Redesigning a minibinder against DNA polymerase III subunit chi

The target was DNA polymerase III subunit chi from Pseudomonadota.

Target sequence: MEGAATPVIFLRGEGKAVAFLAQVVQRLVDGGQRAWVFMRQPEHRAKLDDLLWQRGGFLAHDLEERADPNWSPVVISGHTRTPQGWHLVVADRTLNALEEGVGQANGVIDFVMAEWGQEGLESSRARYRYYRGQQASVVYLDEDESRRWIAGEDRPSRQQVTEGQPESE

Starting binder sequence: MLRRAFRAFFKKFNGEEAPRFFRSQIERLKDTLKRAKDPEQRKAMEANLKEVRRYWREFLRAQ

Structure prediction before any mutation:
């Protein structure tokens, strides 16, 4: 049996993308994950860096040029080459494909944001096709599902409990 | 309390590297606070600074 496909989640948010992104990063870190955040433009990376300091609650983070990937739980980067064991967060509305595939990332968080307009929607469709070509497992969440995911309220269910346990007595 | 993921992530730090990392985060936050002019922004960042210092103390106690 082949290894599991890399999960890719498209979140849907409204309002300012940077503010929504900060919530996503917080959710990943709260869940014990490390976040490699891609933003093509340096000014966008600097804005996220400052915004994360302005939030309540401590969230350690660094721009890539100052980061130590061994210690920083969040790195804000201008490339998509994601270290093994991290989640890639694609926070750029113009990207059509990743530089080196989905790679060794634990998962990919991507976005469909109203503020990104038609160009952003077209790019998100291009990334969708790209992820499917990489045989990733892609899921789209609507606004309500995305809000629940950010809040950590996505636990119904017995699916996680039923994998293999009853048969392995 | 110190967030579980934060403790798990940093438990590999030895005593010398952990202080260096936390100091760098504290200095970055202090530098950003010097540039902040909005009262609400300053208040949030001052609270954040207090919280990162608390995390640091708790991290040291857990060593």
């Amino acid at each position: 049996m082949e290894g599991a496909a890399t999960p890719v989640i498209f979140l849907r948010g409204e309002g300012k993308a940077v503010a929504f992104l900060a919530q996503v990063v917080q959710r990943l870190v709260d869940g014990g994950q490390r976040a490699w955040v891609f933003m093509r433009q340096p000014e966008h990376r600097a804005k996220l860096d400052d915004l994360l300091w302005q939030r309540g609650g401590f969230l350690a983070h660094d721009l890539e040029e100052r980061a130590d990937p061994n210690w920083s739980p969040v790195v804000i980067s201008g490339h998509t080459r994601t270290p093994q064991g991290w989640h890639l967060v694609v926070a750029d509305r113009t990207l059509n494909a990743l530089e080196e595939g989905v790679g060794q990332a634990n998962g990919v968080i991507d976005f469909v944001m109203a503020e990104w307009g038609q160009e952003g929607l077209e790019s998100s469709r291009a990334r969708y096709r790209y992820y499917r070509g990489q045989q990733a497992s892609v899921v789209y969440l609507d606004e309500d599902e995305s809000r629940r995911w950010i809040a950590g309220e996505d636990r119904p269910s017995r699916q996680q409990v039923t994998e293999g346990q009853p048969e392995s007595e | 309390m110190l967030r579980r993921a934060f403790r798990a992530f940093f438990k590999k730090f030895n005593g010398e590297e952990a202080p260096r990392f936390f100091r760098s985060q504290i200095e970055r936050l202090k530098d950003t606070l010097k540039r902040a002019k909005d009262p609400e922004q300053r208040k949030a960042m001052e609270a954040n600074l207090k919280e990162v210092r608390r995390y640091w103390r708790e991290f040291l106690r857990a060593q």

All structures and binding effects described here came from computation, not measurement.

Carrying R35K in helix 2 and E51F in helix 3, the binder was predicted to bind about as well as the start. Neither could be placed reliably on the target, leaving no contacts to interpret. The starting sequence remained the working design.

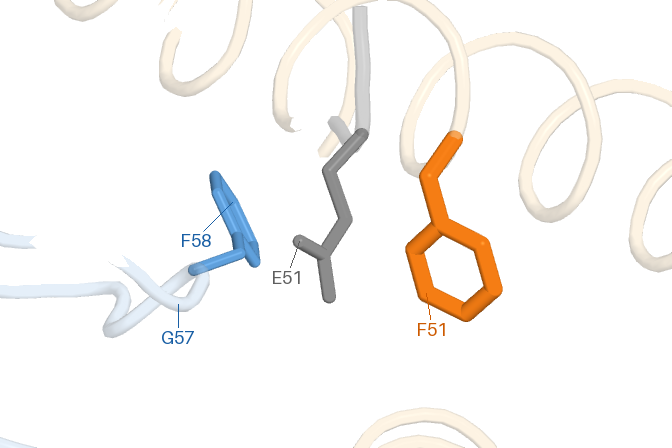
E51F near target Gly57 and Phe58, with the old side chain gray, the new one orange and target residues blue. These views use one predicted model apiece and draw its polar contacts as dashes; the discussion ignores those that don't recur across predictions.

Once F13M and N48S were introduced, predicted binding tightened. The binder now had a credible position, with its loop residue Met13 against target Trp71 and its Ser48, in helix 3, hydrogen-bonded to the backbone of target Gly57. Flexible methionine suits an aromatic surface, and glycine leaves its backbone accessible to a short serine. Either swap could have helped, and both were kept.

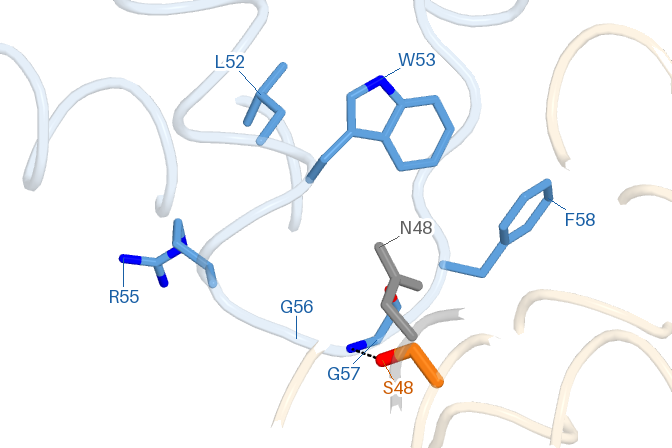
N48S beside target Trp53, Gly57 and Phe58.

The helix 2 pair A18Y and F22L was computed to reduce affinity. Binder Ala18 had touched target Trp71, whereas tyrosine found no lasting partner. Leu22 still met target Phe58, but without an aromatic ring. Either loss might explain the result, and the pair was dropped.

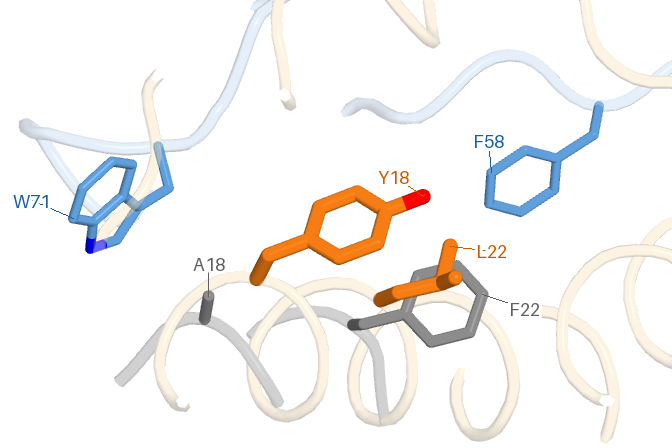
F22L and A18Y with target Phe58 and Trp71.

With A5R in helix 1, the binder was expected to bind much like the working design. Ala5 had only grazed target Asp30, while arginine formed a salt bridge with it and reached target Gln26. Exposed charge pairs often barely repay the cost of shedding water, which may have applied here. Alanine stayed.

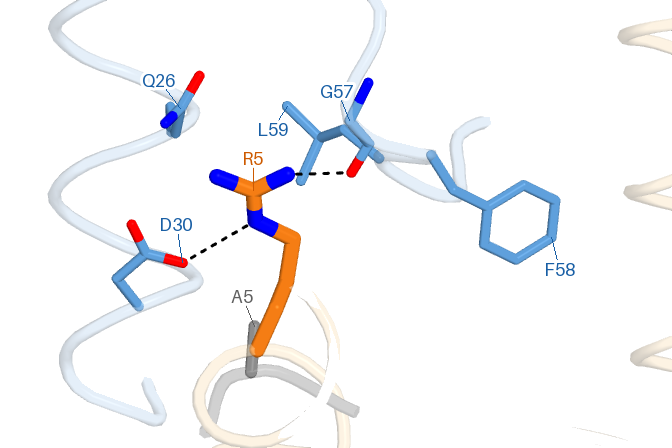
A5R near target Gln26 and Asp30.

After S24H and E51A went in, the modelled binder became tighter. Neither old side chain had held a steady contact. Now His24 in helix 2 hydrogen-bonded to target Asp62, and Ala51 lay against target Gly57. A donor for the carboxylate and a closer approach to the target loop were both plausible benefits. This variant became the working design.

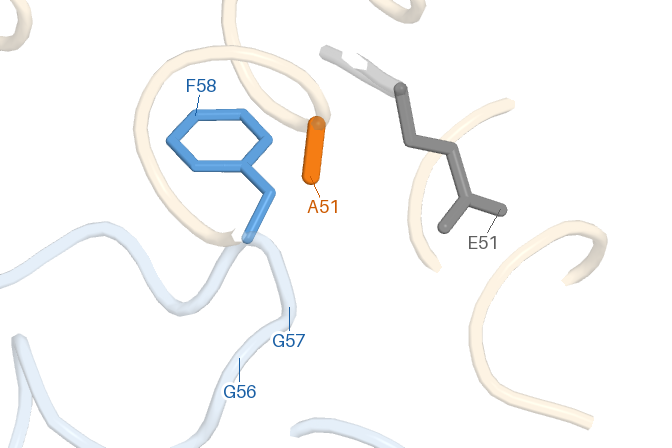
E51A beside target Gly56, Gly57 and Phe58.

The prediction for F6H, in helix 1, was enhanced affinity. Histidine touched target Val29 and Phe58 just as phenylalanine had, and binder Phe21 lost contact with Phe58. The contacts did not explain why the smaller, more polar ring did better. The swap was carried forward.

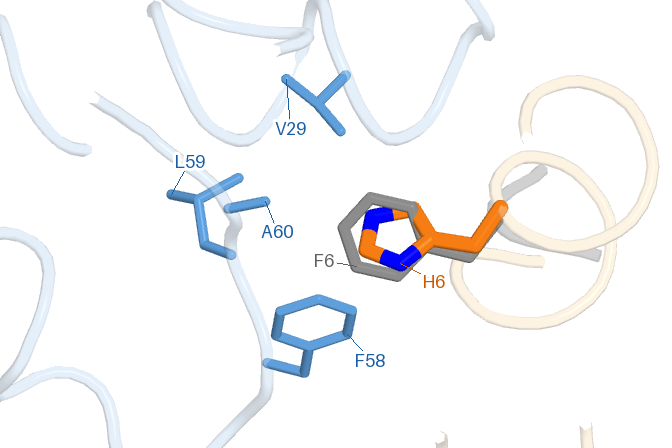
F6H among target Val29, Phe58, Leu59 and Ala60.

Bearing K12D in a loop and Q41N in helix 3, the binder was predicted to be stronger than the working design. The new residues kept their respective target partners, Trp71 and Gln54. Binder Phe9, however, shifted from Trp71 to target Gly32 and Gln33, so the benefit may have come from altered seating. Both swaps were retained.

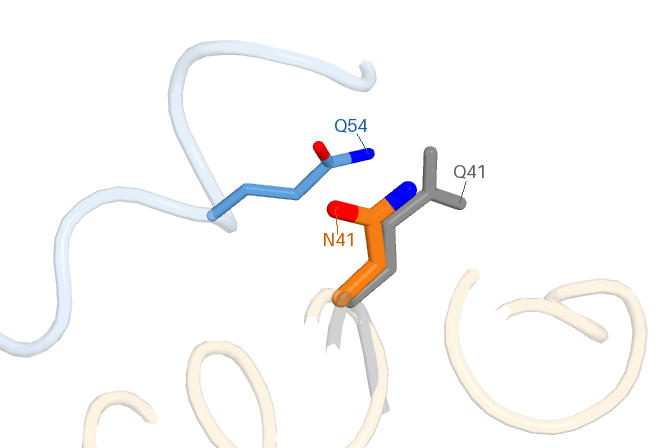
Q41N next to target Gln54.

Once E17Q and L29Y entered helix 2, computed binding became far weaker. Gln17 still met target Trp71, and Tyr29 target Trp53, but binder Phe21 and Gln25 both lost contact with target Ala60, and Phe21 also left target Ser72. The bulkier tyrosine may have displaced the helix, although the lost charge could also have mattered. Neither swap was kept.

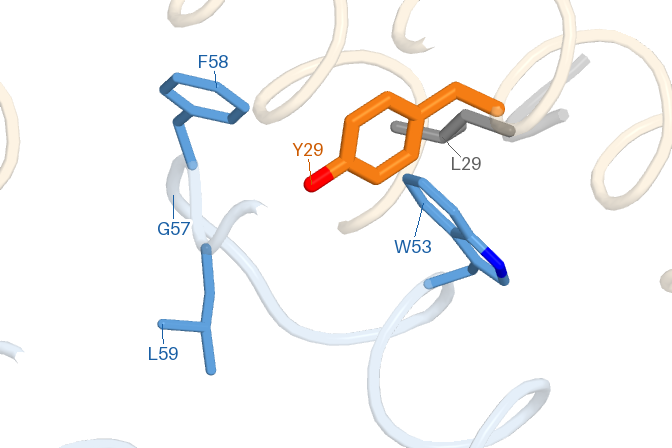
L29Y near target Trp53 and Phe58.

Together, A5R and E17D were predicted to be affinity-neutral. Binder Arg5 hydrogen-bonded to the backbone of target Asp30, and the shorter Asp17 still reached target Trp71. The extra bond brought no evident net benefit, and the working design stood.

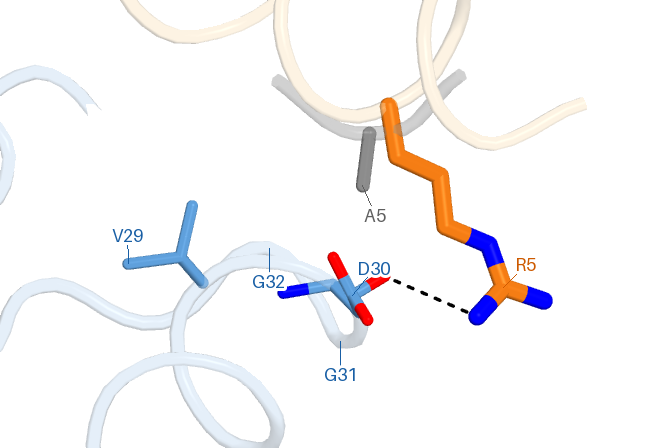
A5R beside target Val29, Asp30 and Gly32.

Carrying Q25N and N41L, the variant was modelled as a much weaker binder. Gln25 in helix 2 had hydrogen-bonded to target Asp62 and the backbone of target His61. Asparagine, one carbon shorter, preserved the packing but made neither bond. Lost reach was the likeliest cause, though Leu41, still against target Gln54, could have contributed. The variant was discarded.

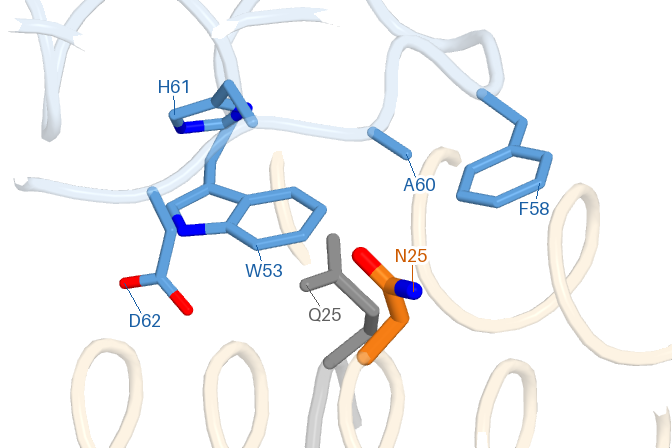
Q25N with target Trp53, Phe58, Ala60, His61 and Asp62.

When T32S and A51Q were introduced, predicted binding grew tighter. In helix 2, Ser32 turned threonine's simple contact with target Asp50 into a hydrogen bond while staying against target Trp53. Gln51 kept alanine's contacts with target Gly57 and Phe58 and added a hydrogen bond to the latter's backbone. These bonds may have outweighed losses elsewhere, including one between binder Ser48 and the Trp53 backbone. Both swaps joined the working design.

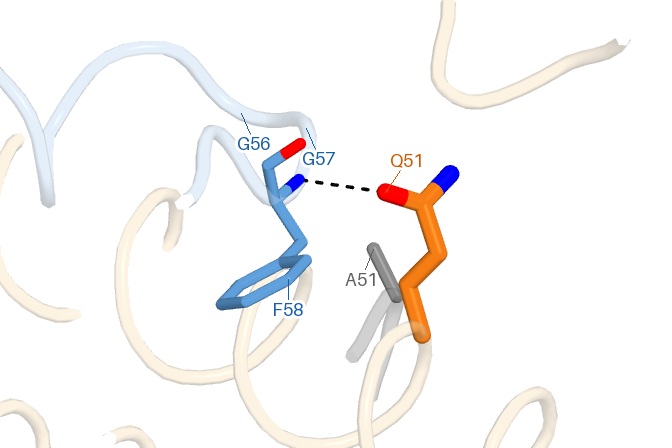
A51Q beside target Gly56, Gly57 and Phe58.

The computed effect of the loop swaps L2V and M13L was reduced affinity. Leu2 had rested on target Phe58, which the shorter valine no longer held. Leu13 kept methionine's contact with target Trp71, but binder Phe9 moved off target Gly32 and Gln33 toward Trp71. Either disturbance could have been costly, and the pair was set aside.

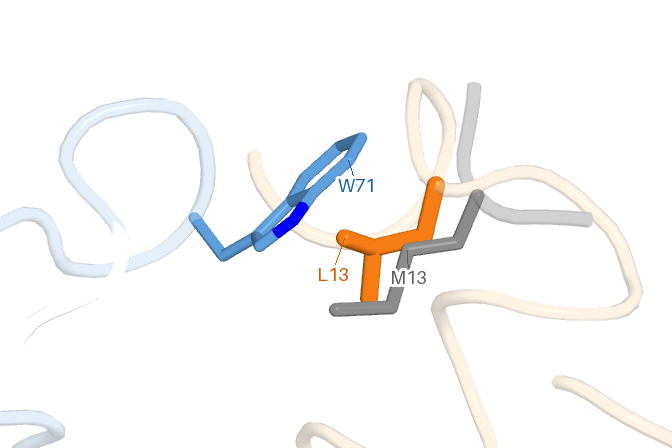
M13L against target Trp71.

With A5R and F9L in helix 1, the binder was expected to be weaker than the working design. Phe9 had spanned target Gly32, Gln33, Arg34 and Pro73, whereas leucine reached only Pro73, suggesting that this patch suited a broad ring. Arg5, which touched target Asp30 as alanine had, may have shared responsibility. Neither was adopted.

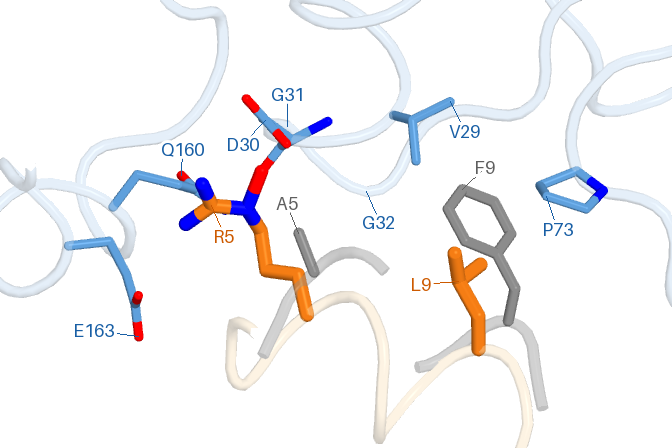
F9L and A5R near target Asp30, Gly32 and Pro73, with the old binder overlaid on the new pose.

Once A5R alone was made in this working design, modelled binding weakened. Arginine gained a salt bridge to target Asp30 and a hydrogen bond to the target Phe58 backbone. It also touched target Val29, which binder His6 ceased to contact. Its new interactions may therefore have come at a neighbour's expense. Ala5 remained.

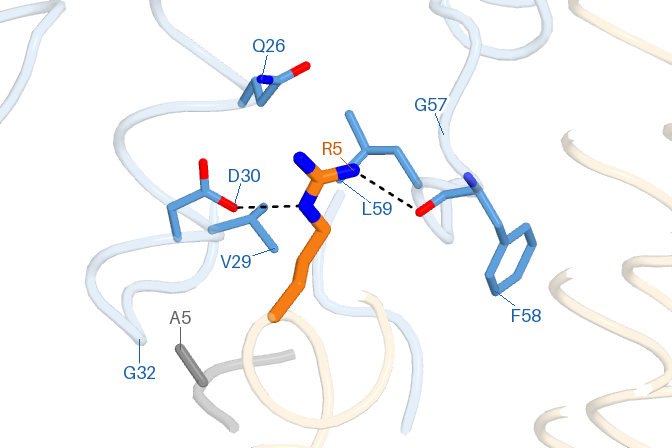
A5R among target Gln26, Val29, Asp30 and Phe58.

Pairing A5R with D12K was predicted to lower affinity. Arg5 again bridged to target Asp30, and Lys12, like aspartate, lay against target Trp71. Binder Phe9 lost target Gly32 and Gln33, and binder Phe21 lost target Ser72, perhaps undoing the seating gained with K12D and Q41N. The working design was unchanged.

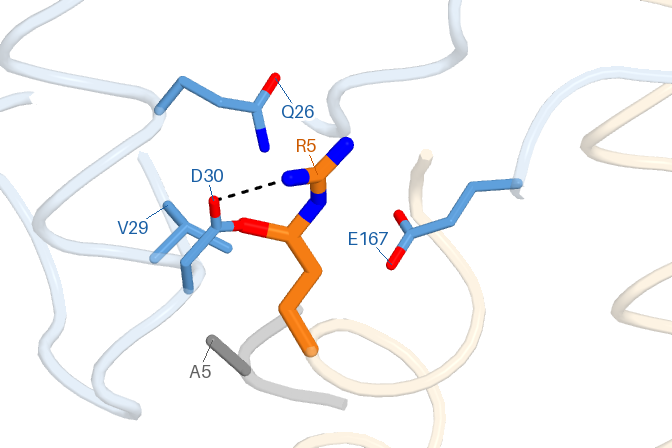
A5R near target Gln26, Val29 and Asp30, with the old binder overlaid on the new pose.

Carrying A47H in helix 3, the binder was computed to be weaker than the working design. Alanine had only brushed target Gly56, while histidine pressed against it and bonded to its backbone. Other contacts appeared too, but target Phe58 lost its contact with binder Leu2 and its hydrogen bond with binder Gln51. The trade was apparently unfavorable, and the swap was dropped.

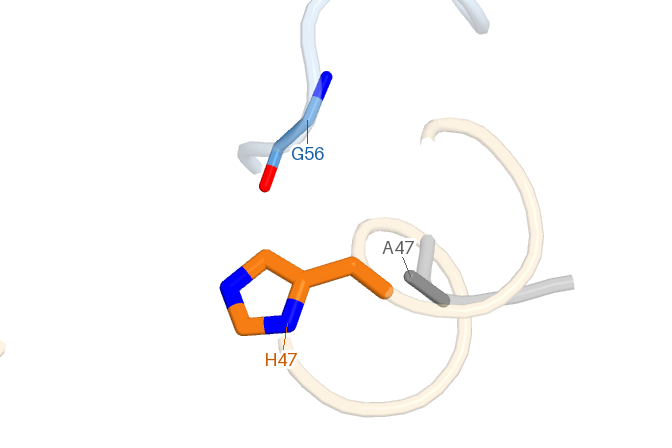
A47H beside target Gly56.

The best design overall combined F6H, K12D, F13M, S24H, T32S, Q41N, N48S and E51Q. It was predicted to bind far better than the start, with a confidently modelled interface.

Final binder sequence: MLRRAHRAFFKDMNGEEAPRFFRHQIERLKDSLKRAKDPENRKAMEASLKQVRRYWREFLRAQ

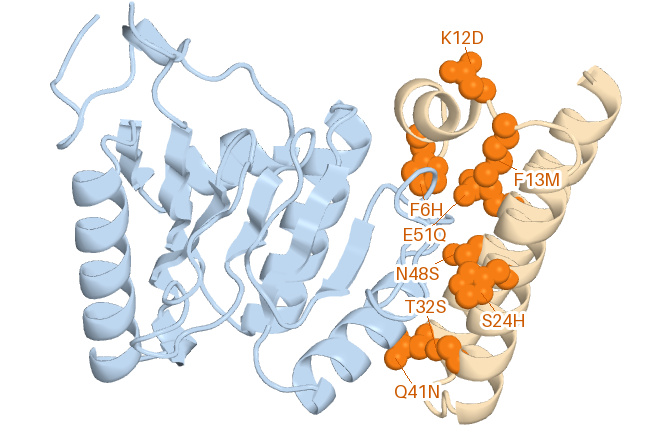
The final complex, with the target pale blue, the binder pale orange and side chains that differ from the start as orange spheres.

Against this target, the predictions favored covering its aromatic residues with largely nonpolar side chains: binder Leu29 and Met45 on Trp53, binder Leu2 and Val52 on Phe58, and binder Met13 and Phe21 on Trp71. In helix 1, they favored histidine at position 6 and a broad ring at position 9.

Around that packing, they favored polar groups of suitable reach. Binder His24 and Gln25 bonded to target Asp62, and binder Arg28 paired with target Asp49 and Asp62. Binder Ser32 and Arg35 engaged target Asp50, binder Asn41 bonded to target Gln54, and binder Ser48 and Gln51 held the target backbone at Gly57 and Phe58.

The predictions argued against arginine at binder position 5 and histidine at 47, where added bonds brought no gain over alanine. Less certainly, since those swaps came in pairs, they discouraged tyrosine at 18 or 29 and smaller side chains at 2, 9, 22 and especially 25.